Side-chain substitutions in a minibinder against a BclA C-terminal domain

The site on this BclA C-terminal domain-containing protein from Bacillales poses a problem of mixed chemistry. Its β-strands expose aromatic and aliphatic groups alongside threonine, serine, glutamine and glutamate, so a helical binder must cover nonpolar surface without leaving polar groups buried and unpaired. All structures and binding effects here are predictions from modelled interfaces, and none is measured.

Target sequence: MSSRKRRIHPCSSNPCQQGKQGKQGPQGPPGNQGPPGNQGPPGNQGPPGNQGPPGNQGPPGNQGPPGNQGPPGGSLGFAFLYDTTNQDLDQNEAVTFDHNGNTPLPPFLSHAVNTSAMIINESGTYLITYEVFAKQGTSAFALFRNDGMTNTEIPGSAYGAESGNQTYSGQVITPLDQGDILTLVNIDGATNLNHRVPPSDNNGIPVDSASIVILKLA

Starting binder: MTDEEFIENAKAELEEAVETKDLSEISKTVMKVIKEMAYRNMSHEDVEEVVESVAPEIKEIFS

A model of the two together, with the target as the first chain:
């Protein structure tokens, strides 16, 4: 990369940008001190007719453990999932992903291979990009968010194609909450997602039937 | 290409895409870079460096 015509960061070869965000949050504070210890037992009884004095109070209890670490300021990173199978999906059925593309997945996302559910473990703002390779001439997909009460299409996430046997993509930026379940759902009629290698299009490299990237922005 | 060289190239490519302010173009570049980072099995620290370089700006543009 060359000249003054191209933007290069004003500092060194990798200068810090003003306004960069998303550093991990600070560790949370130590926990509270534990409670005082129990009072000690009473002392021995005195001679007949007199009771001995009570025993001394026991020592204070041990300090409690440190508190939980505070939440991260955002565990920046990505989850990449993909599918290498053929899937027949009826309307409202969710895509399954047979691979986790990065291992381990970041703390903000859980996914078991060969399942559809992408479980959000950290509230935040996410950029989500997906690709599908649908065999049908028309098809459409959208992202859905299940918050434990309703399963709702994420606004702006629906994309489709009027011709088959090609990869198309969709994307959205959306807030998600801890505990949400994200799915990629067929919103059109019966659709076959296809894992195929057309010779002219990809130099023999397989085309995944579906893939998705979930990027935590903050 | 070393991972260090890849990281510098990825940051530059992502920053260029972010300058378009076009979510479709940004998302295409994000998908490309992230697939490659996953295929390279890059460390969490390297992943965080690349993402941190652009994620706040993306959020600022589209918040």
């Amino acid at each position: 990369m060359s000249s003054r015509k191209r933007r290069i960061h004003p500092c060194s070869s990798n200068p810090c940008q003003q306004g960069k965000q998303g550093k991990q949050g600070p560790q949370g504070p130590p926990g509270n001190q534990g409670p005082p210890g129990n009072q000690g037992p009473p002392g021995n009884q005195g001679p007949p007719g007199n009771q001995g004095p009570p025993g001394n109070q026991g020592p204070p209890g041990n300090q409690g453990p440190p508190g939980n670490q505070g939440p991260p300021g955002g565990s920046l990173g990505f989850a990449f999932l993909y599918d290498t199978t053929n899937q027949d999906l009826d309307q409202n059925e969710a895509v399954t992903f047979d691979h986790n593309g990065n291992t381990p997945l970041p703390p903000f996302l859980s996914h078991a291979v060969n399942t559809s559910a992408m479980i959000i473990n950290e509230s935040g703002t996410y950029l989500i990009t997906y690709e599908v390779f649908a065999k049908q001439g028309t098809s459409a997909f959208a992202l859905f968010r299940n918050d434990g009460m309703t399963n709702t299409e994420i606004p702006g996430s629906a994309y489709g194609a009027e011709s088959g046997n090609q990869t198309y993509s969709g994307q959205v930026i959306t807030p998600l909450d801890q505990g949400d379940i994200l799915t990629l759902v067929n919103i059109d009629g019966a659709t076959n997602l296809n894992h195929r290698v057309p010779p002219s299009d990809n130099n023999g490299i397989p085309v995944d039937s579906a893939s998705i990237v979930i990027l935590k922005l903050a | 290409m070393t991972d260090e060289e890849f990281i510098e190239n990825a940051k530059a490519e992502l920053e260029e895409a972010v300058e378009t302010k076009d979510l479709s173009e940004i998302s295409k570049t994000v998908m490309k870079v992230i697939k490659e980072m996953a295929y390279r099995n890059m460390s969490h620290e390297d992943v965080e460096e690349v993402v941190e370089s652009v994620a706040p700006e993306i959020k600022e543009i589209f918040s």

The 63-residue binder meets the site with its second and third helices. In the numbered paragraphs, positions up to 63 are the binder's and higher ones are the target's. Each mutant is built on, and compared with, the parent sequence, meaning the best design so far.

1. E8->R alters a residue with no stable target contact, and L23->A shortens a leucine lying against Q171 and I173. Under these substitutions, predicted binding is much worse. A23 only grazes Q171, the binder moves, and S27 loses its hydrogen bond to T129. R8 makes no lasting contact, so the missing leucine bulk is the likelier cause.

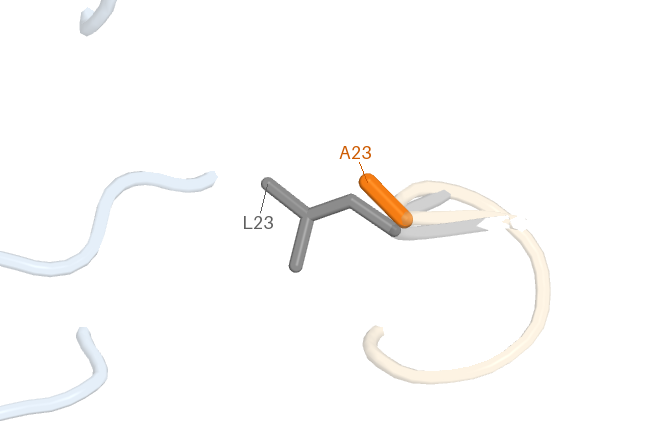
L23->A, with the old side chain gray and the new one orange; target residues, blue in the close-ups, are too distant to be drawn here. These views use one predicted model apiece and draw its polar contacts as dashes; the discussion ignores those that don't recur across predictions.

2. E52->D and I58->V shorten side chains that rest on L76 and L217, respectively. Together they are predicted to weaken binding. V58 still meets L217, but D52 hardly reaches L76. Each loses a carbon, which probably thins the cover over these target leucines.

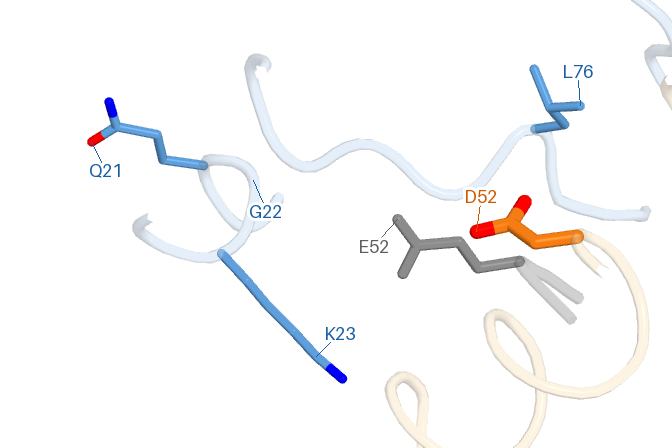
E52->D with target Q21, G22, K23 and L76.

3. K35->V replaces a lysine that lies on F80, forms a salt bridge with E131 and hydrogen-bonds to S211. It comes with A55->K and F62->Y, at contacts with L217 and I173, and P56->A, outside the interface. The predicted annotation is strongly affinity-reducing. No reliable complex emerges. Valine cannot supply lysine's polar bonds, a plausible cause that this mutant does not isolate.

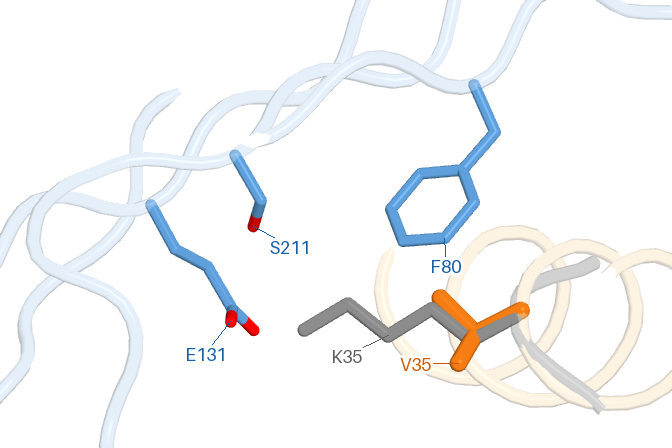
K35->V, overlaid on the parent's pose, with target F80, E131 and S211.

4. E8->D and E19->K change first-helix residues that have no persistent target contact. The modelled interaction keeps about the strength of the parent's. Neither new residue engages the target, which probably explains why even a charge reversal is tolerated.

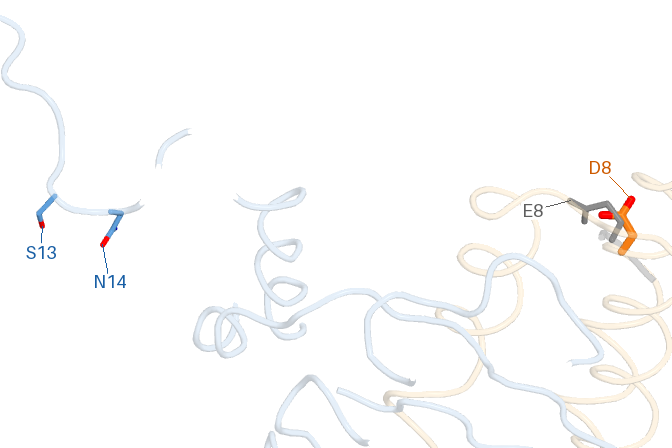
E8->D with target S13 and N14.

5. E19->Y again varies a noncontacting position, while V51->K replaces a valine against G77 and L215. The pair is computed to be unfavorable for binding. Y19 stays free of the target. K51 retains the valine's contacts and hydrogen-bonds to the K216 backbone, but that bond may not repay the cost of bringing a charge onto nonpolar surface.

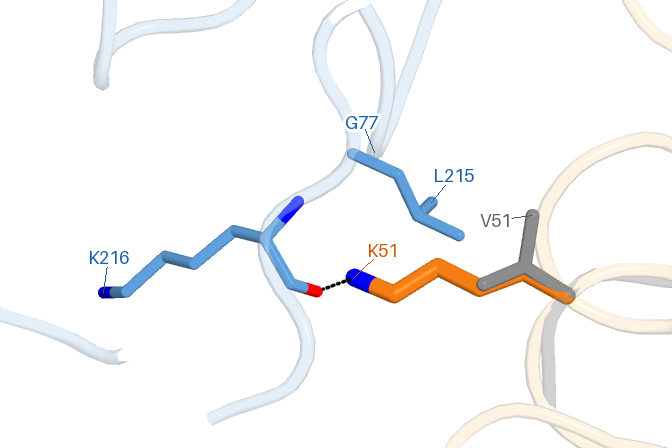
V51->K with target G77, L215 and K216.

6. S27->V replaces a serine that hydrogen-bonds to T129 and touches Q171, and P56->Y changes a proline outside the interface. Introducing both brings a large predicted decline in binding. V27 meets L127, T129 and Q171 without the hydrogen bond, while L23 loses I173, V30 loses L127 and M31 loses Y130. The branched side chain may prop the second helix away from the sheet, although Y56, which makes no contact, could affect the fold.

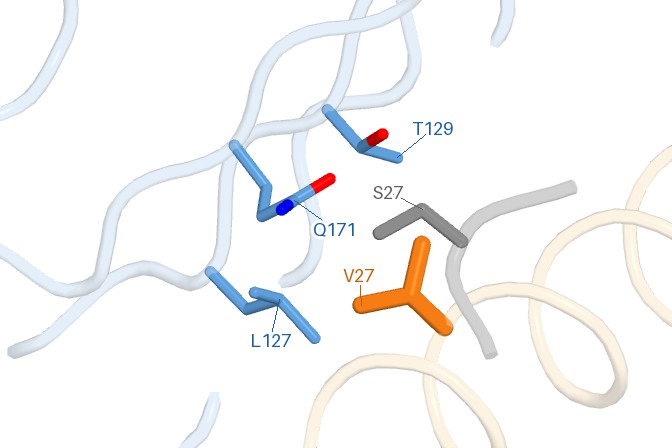
S27->V with target L127, T129 and Q171.

7. S27->R enlarges the same serine beside T129 and Q171, and V51->A trims the valine on G77 and L215. Under these substitutions, modelled binding is worse. R27 hydrogen-bonds to T129 and gains a salt bridge with E131, yet the binder shifts, V30 leaves L127, and A51 cannot reach L215. Crowding at 27, lost packing at 51, or both may outweigh the new ion pair.

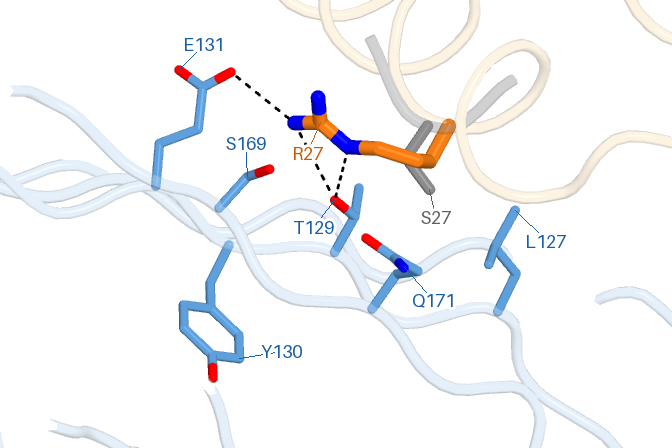
S27->R with target L127, T129, Y130, E131, S169 and Q171.

8. E8->D and E19->D, both noncontacting, accompany A55->R and F62->Y, where the old residues meet L217 and I173. The set leaves predicted binding essentially as it is. R55 adds L76 and a hydrogen bond to the K216 backbone, and Y62 keeps I173. The binder settles differently, and gains for I34 and Y39 may offset losses for V30, M37 and V51.

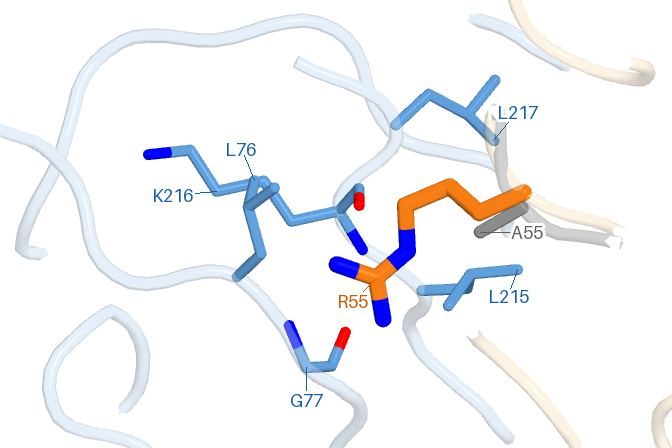
A55->R with target L76, G77, L215, K216 and L217.

9. H44->Y replaces a histidine that just brushes L76, and E48->M a glutamate with no stable contact. The predicted annotation is affinity-enhancing. Y44 lies against F78, and M48 spans L76, G77 and F78, so the gain plausibly comes from covering this hydrophobic patch. The binder repositions, and S27 trades its hydrogen bond with T129 for one with Q171. This mutant becomes the parent sequence.

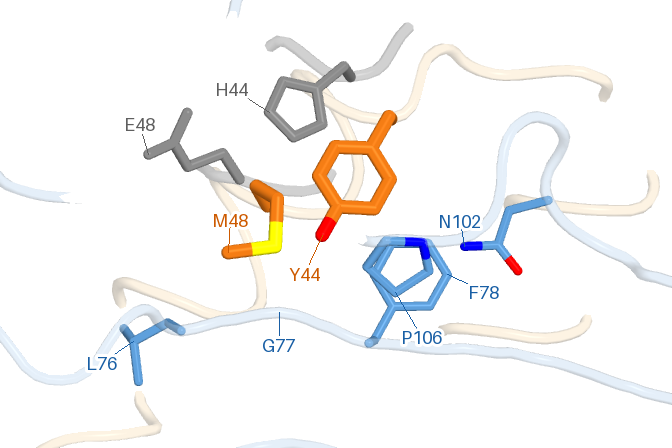
H44->Y and E48->M with target L76, G77, F78, N102 and P106.

10. I58->W and K59->F replace residues on L217, alongside K28->L, which skims S169, and the noncontacting E45->Q. The computed interaction loses strength against the parent's. W58 meets L215 and L217, F59 turns to P71, and L28 makes only glancing contacts. V51 loses L215 and A55 loses L76, suggesting that the added rings displace the third helix.

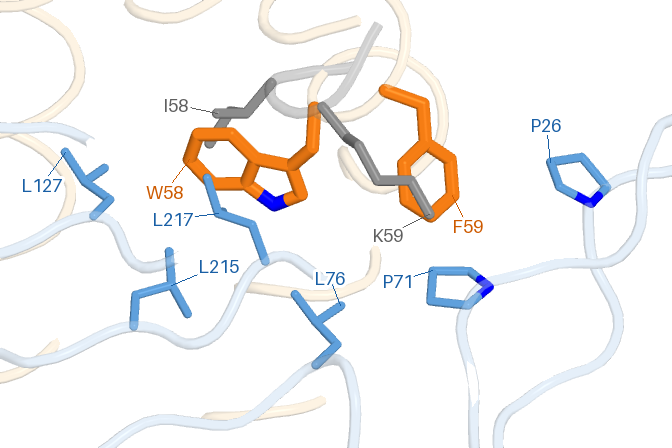
K59->F and I58->W with target P26, P71, L76, L127, L215 and L217.

11. S24->Y enlarges a serine that grazes Q171. Y39->L removes a ring that touches F80, Y82 and I205 and hydrogen-bonds to D208, while Y44->Q and M48->N replace the residues covering F78. The combination is predicted to be roughly neutral for binding. L39 disengages, and Q44 and N48 only skim L76. Compensation may come from Y24 resting on Q171, V30 regaining L127 and L215, and M37 returning to F78 as the binder shifts.

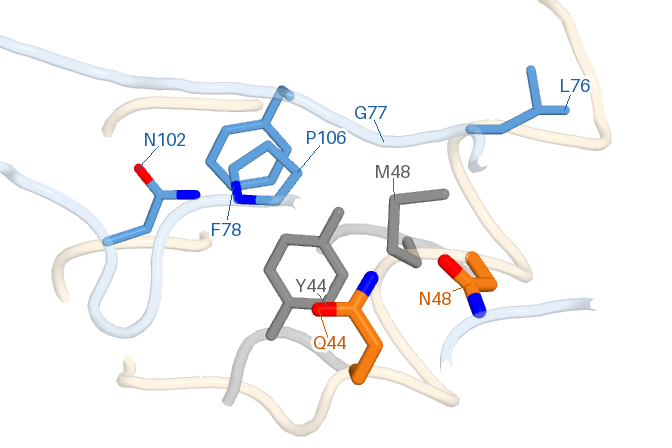
Y44->Q and M48->N with target L76, G77, F78, N102 and P106.

12. L23->Y replaces the leucine on Q171 and I173, and A55->R an alanine now against L76. Introducing them gives a predicted decline in binding. Y23 hydrogen-bonds to the backbone of V172 and I173, and R55 to that of L217, but S27 loses its bond to Q171, I34 leaves F80 and Y39 leaves Y82. R55 was tolerated in mutant 8, so tyrosine's bulk is the more likely problem, though the parent differs.

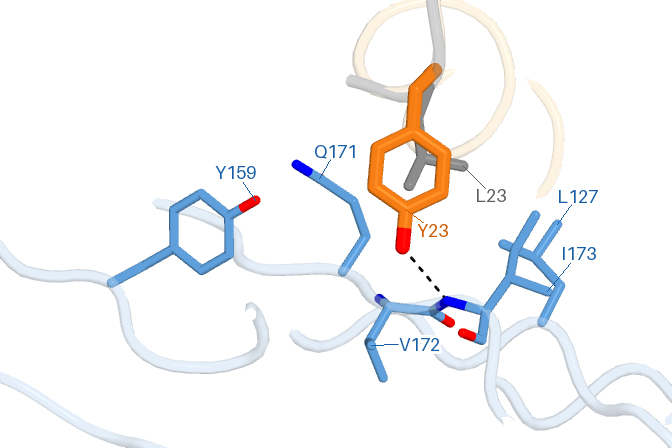
L23->Y with target L127, Y159, Q171, V172 and I173.

13. Y39->R replaces the tyrosine contacting F80, Y82, I205 and D208, and K59->Y a lysine lying on L217. Under these substitutions, predicted binding is better. R39 holds no lasting contact, whereas Y59 covers T125, L217 and A218 and is the likelier source of the gain. Its ring and hydroxyl may suit this partly polar edge. Phenylalanine, tested alongside W58 in mutant 10, went to P71 instead. Both substitutions enter the parent sequence.

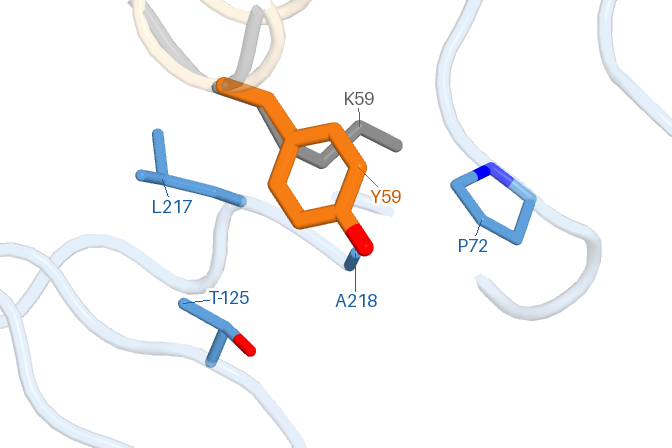
K59->Y with target P72, T125, L217 and A218.

14. S27->G removes the side chain at T129 and Q171. M31->L replaces a methionine spanning T129 to E131 and S211 to V213, I34->V shortens a residue on F78, F80 and V213, and V51->L extends one on L215. Together they are predicted to strengthen binding. G27 bonds to T129 through its backbone, L31 and V34 keep most of the old contacts, and L51 adds F78. Hydrogen bonds also appear from S24 to Q171 and from Y44 to the F78 backbone. A slimmer second helix may seat more closely, though no single change can be credited. All four are carried forward.

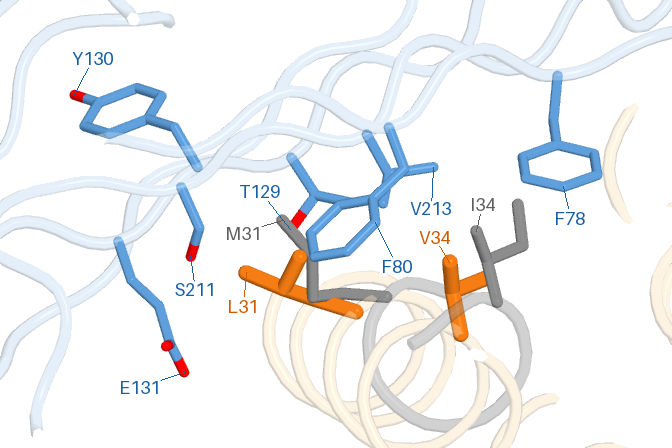
M31->L and I34->V with target F78, F80, T129, Y130, E131, S211 and V213.

15. L23->I alters the leucine on Q171, V172 and I173, and E49->I a noncontacting glutamate. The computed annotation is affinity-neutral. I23 keeps the same partners and I49 finds none, consistent with position 23 accepting either aliphatic isomer.

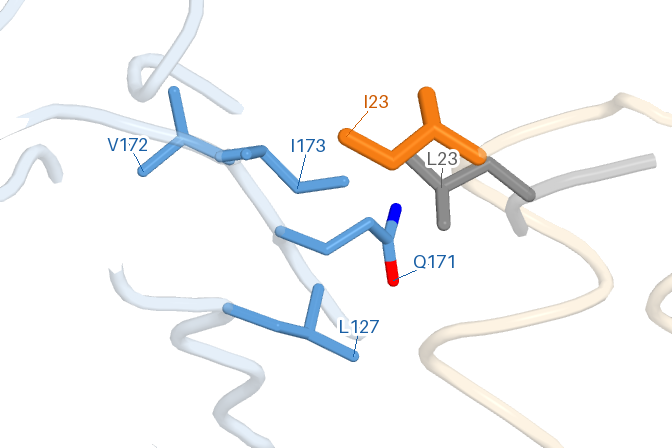
L23->I with target L127, Q171, V172 and I173.

16. V30->Y enlarges a valine against T129, and K35->H replaces the lysine engaging F80, E131 and S211. The predicted interaction is far weaker than the parent's. The complex cannot be modelled with confidence. Tyrosine may crowd the sheet, and histidine, shorter and mostly uncharged, is a poor substitute in a salt bridge.

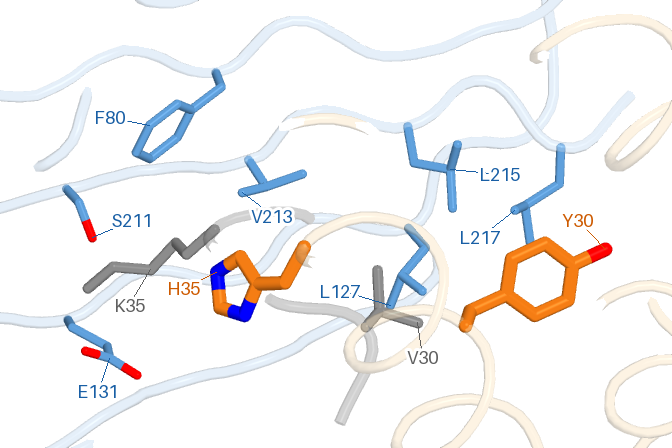
V30->Y and K35->H with target F80, L127, E131, S211, V213, L215 and L217.

17. G27->M adds a side chain at T129, and V34->E puts a charge against F78, F80 and V213. E52->K reverses a charge beside L76, and Y59->A removes the ring on P71, T125, L217 and A218. The set is predicted to be highly unfavorable for binding. No dependable arrangement is found. Crowding, a buried carboxylate and lost packing are all possible causes.

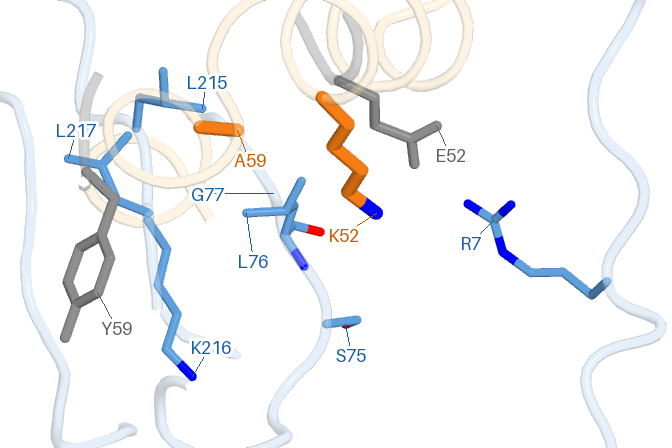
Y59->A and E52->K, overlaid on the parent's pose, with target R7, S75, L76, G77, L215, K216 and L217.

The best design is mutant 14, which combines S27->G, M31->L, I34->V, Y39->R, H44->Y, E48->M, V51->L and K59->Y. It has a confidently modelled interface and is predicted to bind far better than the starting binder.

Final binder: MTDEEFIENAKAELEEAVETKDLSEIGKTVLKVVKEMARRNMSYEDVMEVLESVAPEIYEIFS

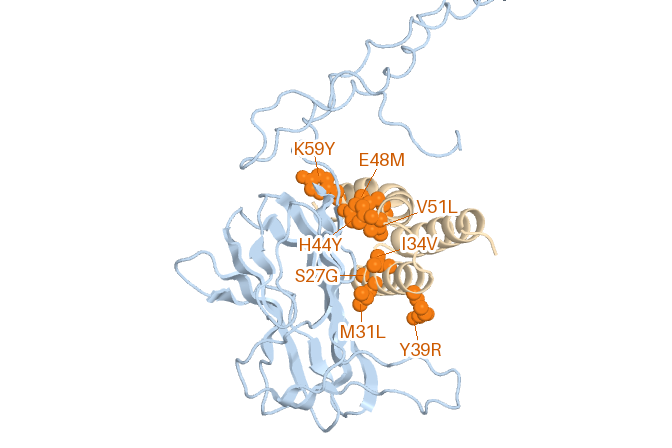
The final complex, with the target pale blue, the binder pale orange and side chains that differ from the start as orange spheres.

Because substitutions were tested in groups, the preferences at single positions remain inferences. On the binder's second helix, the predictions favor leucine or isoleucine at 23 against target Q171 to I173, and glycine or serine at 27 beside target T129. They favor modest hydrophobic residues at 30, 31 and 34, over target T129, V213, F78 and F80. Lysine at 35 suits the mixed surface of target F80, E131 and S211, and both mutants lacking it fare very poorly.

On the third helix, the predictions favor leucine at 51 for target F78 and L215, isoleucine at 58 for target L217, and tyrosine at 59 for target T125, L217 and A218. Glutamate at 52 and phenylalanine or tyrosine at 62 maintain contact with target L76 and I173. Tyrosine at 44 and methionine at 48 usefully cover target L76 to F78, although other contacts can apparently compensate for them. Binder positions 8, 19, 39 and 49 tolerate change.

The predictions argue against large or branched residues at 27, aromatic bulk at 23, 30 or 58, trimming 23, 51 or 58, and charge at 34 or 51. An added hydrogen bond or salt bridge does not by itself improve predicted binding, and the favored designs are those that fit closely against the sheet.